# Mutating a nanobody against a RelE/ParE family toxin

The target is a type II toxin-antitoxin system RelE/ParE family toxin from Micrococcaceae.

Target sequence: MSGYTPLLTEAALRALAGLSPRTAGPLLAFVCGSLAGDPRHRSHQLRGELADCRSARRGDYRVLIVLDEESRTMSVADISPRTTVYRTSQRCG

Starting nanobody, numbered sequentially along the chain: DVQLVESGGGLVQPGGSLRLSCAASESTFSLYRMAWYRQGPGEQRELVAVIFSDGSTGYADSVKGRFTISRDNAKNMVYLLMSNLRPEDTAVYYCNRRSRDPWGQGTQVTVSS

Backbone model:
């Protein structure tokens, strides 16, 4: 099995709900499709305090994820404009 | 090492409720993402719910709307409130960060009529 089961946090779901359907639809399809199918190729590991997180870009948005190898789950911690600065103490372990 | 002790399981009828507890020995507990997992008979361990250090939560589709994860950082505790339980929720439940720590004994939840 190469793919991961996506798990969207309430924060990620709220972010999607705040976007137009024309924007949210393709983004959700990316997250649950190609990103979840091969997150290590479609995201990059962040540095420093964010090293437990990975980031994927789709258009003007970034998707912050955490991979759990035991359960093969991809938790989606945040979805935000790509110019947003993440804070490690509030998003990943 | 972080020592994690699960408790609160038991035998309950369908539709019933239980609250599971996870006690952590680590003094920096509030810095960690914590999660509940479960393993049913003959199945792989699956992620049930996650809570991040900022309080953001996420749930597996199979339990969304029925289970609530929460944390009490002052007591180094994580909880899983399970409502409207179904026979398919029968499993040993475990808490852990991201499978980094040794697994505890878990706590058995059995939902049977």
């Amino acid at each position: 099995m190469s793919g991961y089961t996506p798990l969207l946090t309430e924060a990620a779901l709220r972010a999607l709900a705040g976007l137009s359907p024309r924007t949210a639809g393709p983004l959700l399809a990316f997250v649950c499709g190609s990103l979840a199918g091969d997150p290590r190729h479609r995201s990059h590991q962040l540095r420093g305090e964010l090293a437990d997180c990975r980031s994927a870009r789709r258009g003007d948005y970034r998707v912050l994820i955490v991979l759990d190898e035991e359960s093969r789950t991809m938790s989606v911690a945040d979805i935000s404009p790509r110019t947003t600065v993440y804070r490690t103490s509030q998003r990943c372990g | 090492d972080v020592q994690l002790v699960e408790s609160g399981g038991g035998l309950v009828q369908p539709g019933g409720s239980l609250r599971l507890s996870c006690a952590a020995s680590e003094s920096t507990f509030s810095l960690y993402r914590m999660a509940w997992y479960r393993q049913g008979p003959g199945e792989q361990r699956e992620l049930v719910a996650v809570i991040f250090s900022d309080g953001s939560t996420g749930y597996a589709d199979s339990v969304k709307g029925r289970f609530t994860i929460s944390r009490d950082n002052a007591k180094n505790m994580v909880y899983l409130l399970m409502s409207n339980l179904r026979p398919e929720d029968t499993a040993v439940y475990y808490c852990n960060r991201r499978s980094r720590d040794p697994w505890g004994q878990g706590t058995q939840v059995t939902v049977s009529s």

Every structure and every change in binding described here comes from computational prediction, with nothing measured in the lab.

## Step 1: D to N at position 54, T to S at position 57

With these two mutations in the binder's CDR2 loop, predicted affinity rises. Position 54 loses its negative charge and trades a faint contact with target Q90 for one with S89. Serine at 57 keeps the backbone-to-backbone hydrogen bond with target E10 but drops threonine's additional bond to it. Between them, binder S56 gains a hydrogen bond to the backbone of target A11.

Neither mutation can be credited alone. Both carry forward into the template, the best design so far, on which new mutations are made.

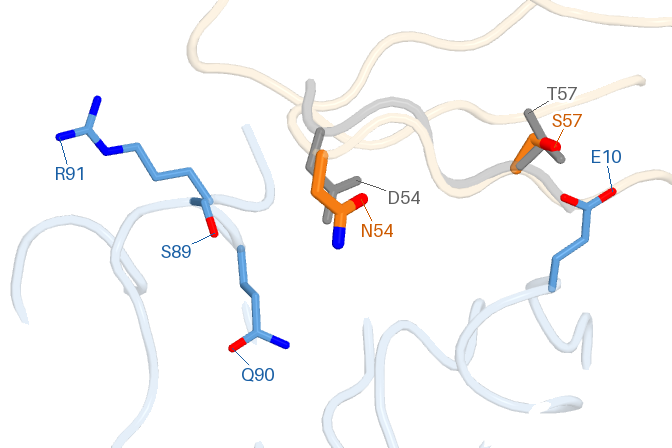
D to N at position 54 and T to S at position 57, with old side chains in gray, new ones in orange and target E10, S89, Q90 and R91 in blue. These views use one predicted model apiece and draw its polar contacts as dashes; some don't hold up in repeat predictions, and the text doesn't count them.

## Step 2: S to Y at position 56

Tyrosine at this CDR2 position is predicted to bind worse than the template. Its ring rests against target A11, but serine's hydrogen bond to that backbone is gone. New contacts elsewhere, from binder R33 to target S75 and binder S99 to target E70, apparently fail to compensate. The template keeps S56.

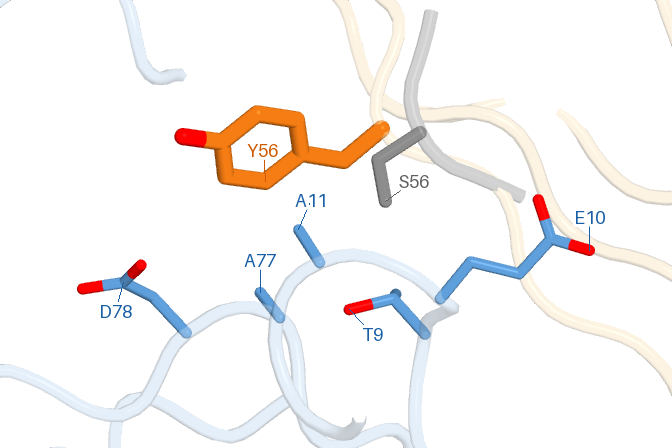
S to Y at position 56, beside target T9, E10, A11 and A77.

## Step 3: G to K at position 58, R to K at position 98

Predicted affinity falls sharply with these lysines, and the nanobody has no reliable placement on the target. In the template, R98 of CDR3 forms a salt bridge with target D52, hydrogen bonds to the backbones of D52 and L67, and lies against V66 and D68.

Lysine keeps the charge but lacks arginine's broad array of hydrogen bond donors. In CDR2, a long side chain may also crowd target L7, L8 and T9, which G58 only grazes. Either mutation could be responsible, and both are dropped.

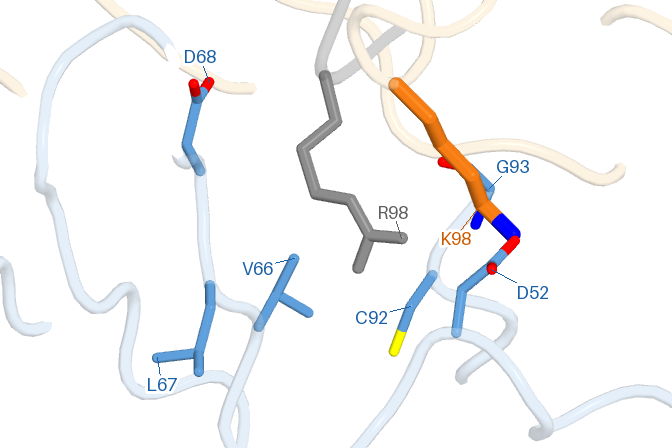
R to K at position 98, overlaid on the template's pose near target D52, V66, L67 and D68.

## Step 4: S to Q at position 53, Y to V at position 59

This CDR2 pair is predicted to bind far worse and is discarded. The template's S53 hydrogen bonds to the backbone of target S89, while Y59 brushes target L7 and E10. Glutamine may be too long to reproduce serine's bond, but without a trustworthy complex the cause stays open.

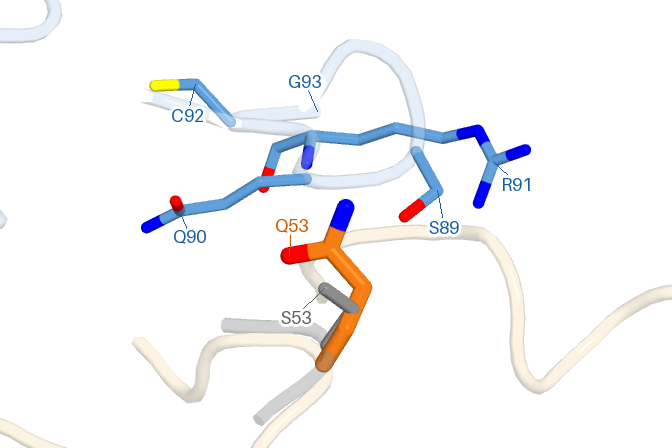
S to Q at position 53, with the target stretch from S89 to G93.

## Step 5: V to H at position 50, R to K at position 100

Together these mutations bring a large decrease in predicted affinity and leave the binding mode uncertain. In the template, V50 of CDR2 sits lightly by target L7, T9 and S75, and R100 of CDR3 forms a salt bridge with target D52 and touches G93. Histidine may be too bulky or polar, or lysine may pair less well with D52. Neither is kept.

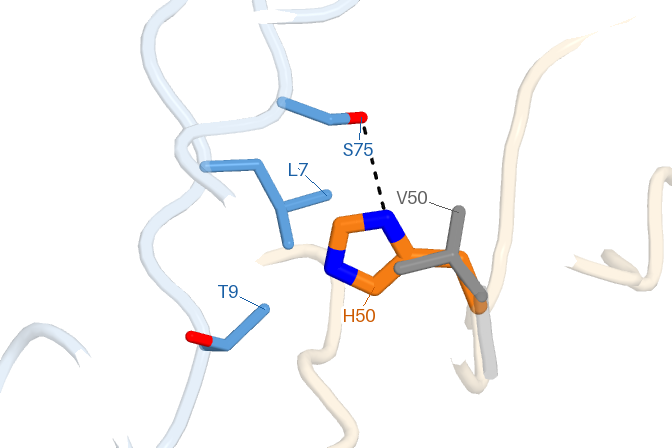
V to H at position 50, near target L7, T9 and S75.

## Step 6: F to W at position 52

Enlarging this CDR2 ring makes predicted affinity fall. F52 nestles among target T9, V66, A77 and C92. Tryptophan reaches Q90 and R91 but gives up T9.

Elsewhere, binder R33 loses its salt bridge with target D68. Binder R98 gains contact with target G93 but loses V66 and its bond to the D52 backbone. The larger ring seems to disturb its neighbours, and F52 stays.

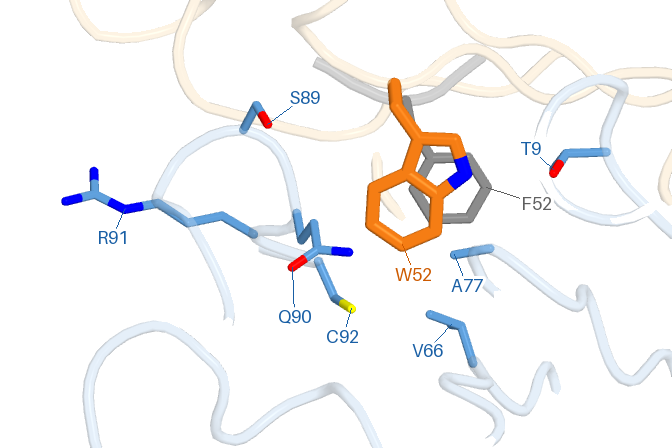
F to W at position 52, among target T9, V66, A77, Q90, R91 and C92.

## Step 7: R to F at position 33

With phenylalanine in this CDR1 position, the nanobody is predicted to bind far worse, and no dependable complex emerges. The template's R33 pairs with the negative charge of target D68 and leans on C92. A rigid, uncharged ring probably substitutes poorly for that flexible, polar reach, so the template is unchanged.

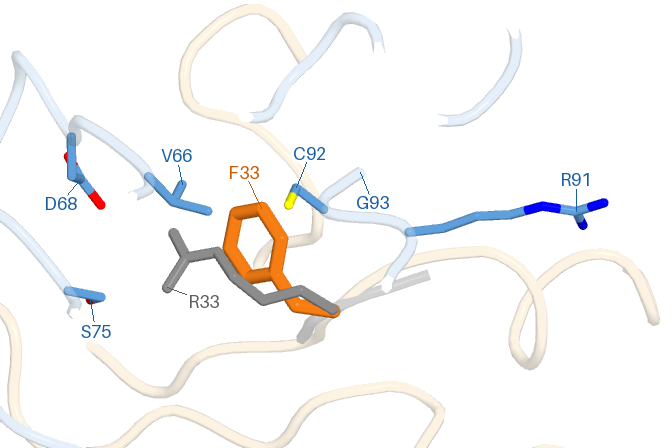
R to F at position 33, overlaid on the template's pose near target V66, D68, S75 and C92.

## Step 8: S to T at position 53, G to I at position 58

Predicted affinity decreases steeply for this CDR2 pair, which is set aside. Threonine retains a hydroxyl that could bond to the backbone of target S89, whereas isoleucine adds considerable bulk beside target L7, L8 and T9. Crowding at 58 would also fit step 3, but neither step isolates that position or gives a reliable structure.

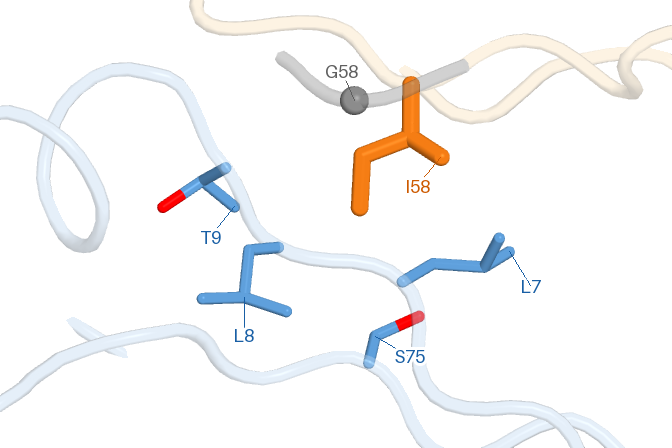
G to I at position 58, next to target L7, L8, T9 and S75.

## Step 9: S to H at position 56

The histidine variant is predicted to bind worse and is not kept. Like tyrosine, it touches target A11 without making serine's hydrogen bond to the backbone. Binder R33 again gains a bond to target S75, while binder R98 no longer rests against target L67. Both rings suggest that surface contact here is a poor exchange for a hydrogen bond.

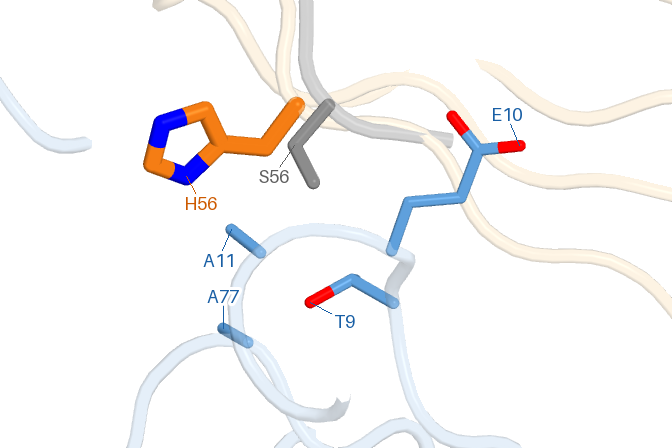
S to H at position 56, beside target T9, E10, A11 and A77.

## Step 10: R to T at position 33

Threonine causes a large fall in predicted affinity, with no well-defined complex. It is neutral and much shorter than arginine, so it probably cannot span the space toward target D68 and C92 in the same way. R33 remains.

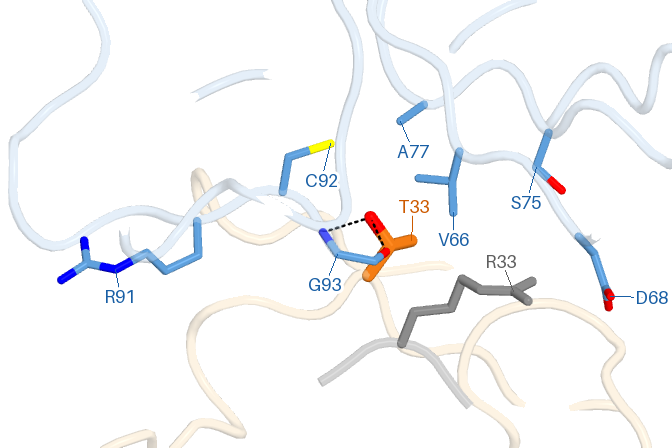
R to T at position 33, with target V66, D68, S75 and C92.

## Step 11: R to V at position 98, R to S at position 100

Without these CDR3 arginines, the design is predicted to bind far worse and cannot be placed with confidence. Both form salt bridges with target D52 in the template, which neither valine nor serine can do. Losing that charge pairing is a likely cause, though each mutation's share is unknown. Both arginines stay.

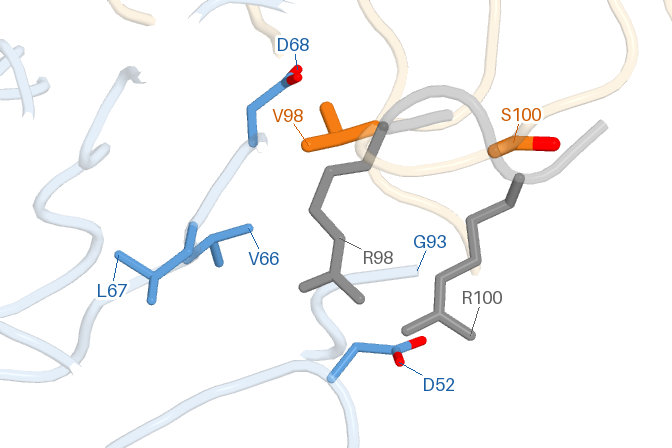
R to V at position 98 and R to S at position 100, overlaid on the template's pose near target D52, V66, L67, D68 and G93.

## Step 12: Y to P at position 59

Predicted affinity decreases with proline in CDR2. Y59 only skims target L7 and E10, and proline keeps the light touch on L7. Binder V50 settles against L7, but binder R33 loses target C92 and binder R98 loses its hold on target L67. Proline's constrained backbone may shift how the nanobody sits. The template retains Y59.

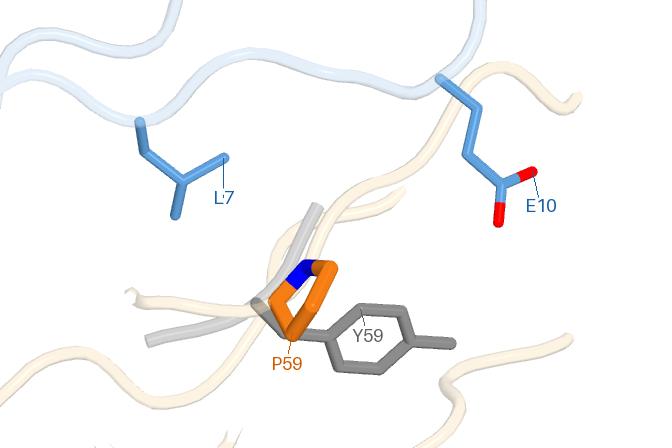
Y to P at position 59, near target L7 and E10.

## Step 13: R to S at position 33

Serine here is predicted to bind far worse and is dropped. No credible complex shows what replaces arginine's contacts with target D68 and C92. Aromatic, branched and small side chains have all fared badly, suggesting that arginine's combination of length and charge matters.

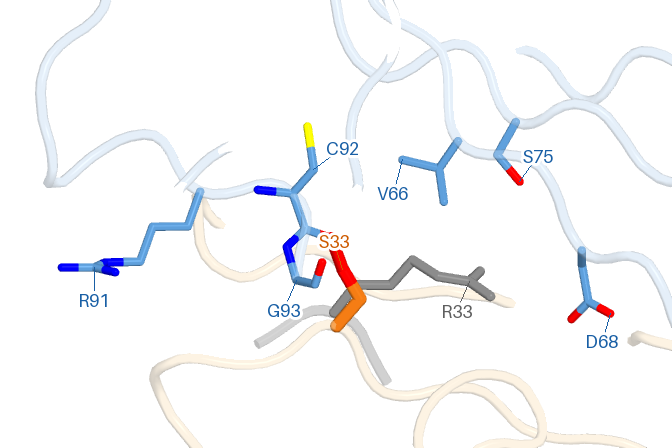
R to S at position 33, with target V66, D68, S75 and C92.

## Step 14: R to V at position 33, S to Y at position 53

Predicted affinity falls with this pair, though less than with the lone mutations at 33. Valine still touches target C92 but has no salt bridge with D68. Tyrosine lies against target S89 in place of serine's hydrogen bond. Binder S99 gains a bond to target D68, while binder R98 loosens its grip on target D52 and L67.

The new contacts may cushion the loss of arginine, but the two mutations' effects cannot be separated. Neither carries forward.

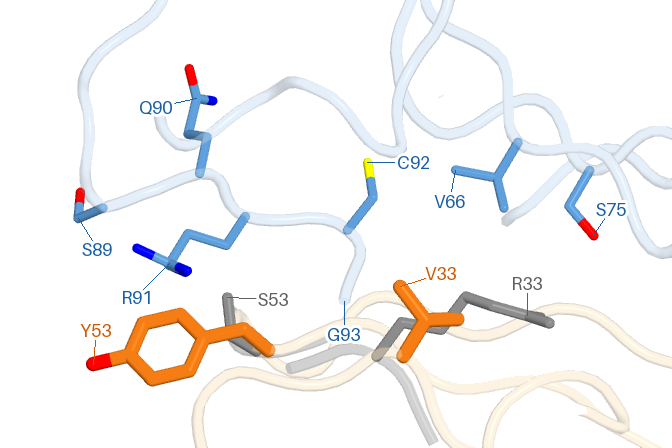
R to V at position 33 and S to Y at position 53, with target V66, S75, S89 and C92.

## Step 15: S to N at position 56

With asparagine, predicted affinity increases greatly. N56 preserves serine's hydrogen bond to the backbone of target A11, adds bonds to T9 and the backbone of A77, and fits snugly against T9 and A11.

Its compact amide can both donate and accept hydrogen bonds, which probably lets it link polar groups that serine cannot reach and the rings do not match. That appears to outweigh losses elsewhere: binder R33 leaves target C92, and binder R98 sheds some contact with target D52 and L67. N56 joins the template.

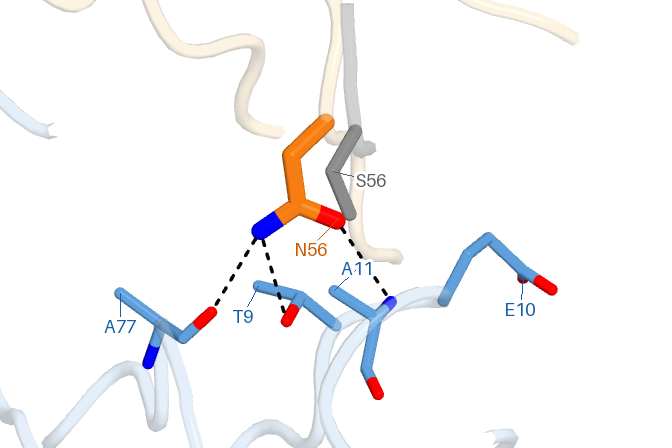
S to N at position 56, beside target T9, E10, A11 and A77.

## Step 16: L to I at position 31

Predicted affinity is essentially unchanged by this CDR1 mutation. L31 makes no consistent contact with the target, whereas isoleucine touches target R91. The added contact seems to contribute little, and the template keeps leucine.

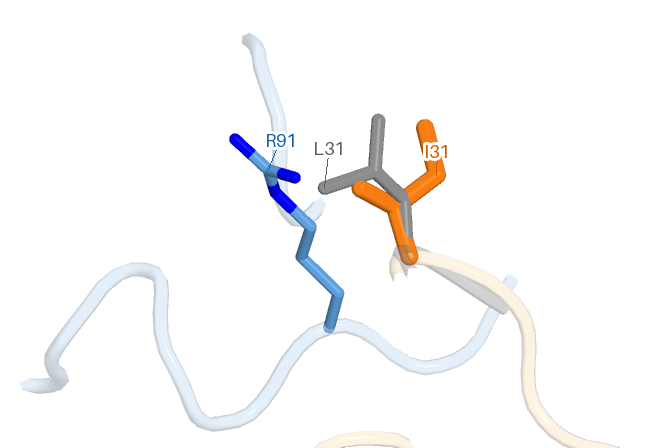
L to I at position 31, next to target R91.

## Step 17: R to E at position 33, F to H at position 52

This combination is predicted to bind far worse, with no settled position on the target. In the current template, R33 rests against target V66, and F52 contacts target T9, V66, A77 and C92. Glutamate may be repelled by nearby target D68, and histidine brings polarity to a mostly nonpolar patch. Either could do the damage, and both are discarded.

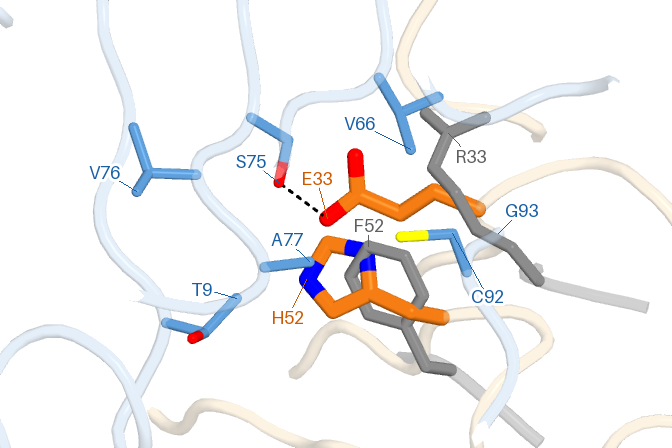
R to E at position 33 and F to H at position 52, among target T9, V66, A77 and C92.

## Step 18: S to R at position 57

Predicted affinity rises with arginine at this CDR2 position. The backbone hydrogen bond with target E10 persists, and the long side chain now lies along that glutamate and forms a salt bridge with it, a plausible source of the gain. Binder R33 also gains a backbone-to-backbone bond with target G93, and binder N54 bonds to the backbone of target S89. R57 is kept.

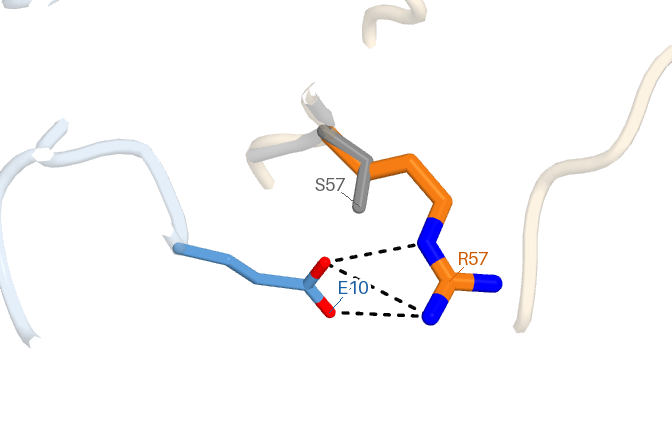
S to R at position 57, with target E10.

## The resulting design

The best design comes from step 18 and is predicted to bind far better than the starting nanobody, with a confidently modelled interface. Its mutations all lie in CDR2: D to N at position 54, S to N at position 56 and, by way of serine, T to R at position 57.

Final sequence: DVQLVESGGGLVQPGGSLRLSCAASESTFSLYRMAWYRQGPGEQRELVAVIFSNGNRGYADSVKGRFTISRDNAKNMVYLLMSNLRPEDTAVYYCNRRSRDPWGQGTQVTVSS

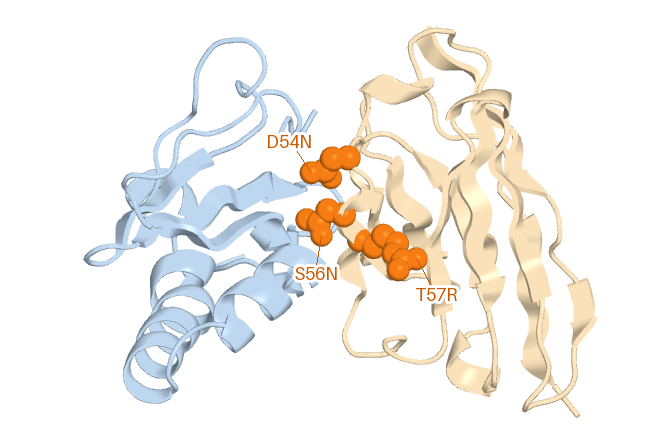
The whole final complex, with the target in pale blue, the binder in pale orange and side chains that differ from the start as orange spheres.

## What this target wants from a binder

The predictions favor arginines facing the target's acidic residues: binder R57 at E10, and binder R98 and R100 at D52. The framework adds contacts that were never varied, with Y37 and L47 at target D68, and R45 and W103 at target E70.

In CDR2, they favor phenylalanine at 52 against target V66, A77 and C92, and a compact hydrogen bonding side chain at 56, where asparagine gives the largest predicted gain. In CDR1, arginine is preferred at 33. Its salt bridge with target D68 is absent from the final complex, so its value may also lie in its reach across V66 and C92.

The predictions argue against rings at 56, tryptophan at 52, proline at 59 and replacing R33. Keeping V50, S53, G58 and both CDR3 arginines at 98 and 100 also looks prudent, although that evidence comes only from paired mutations.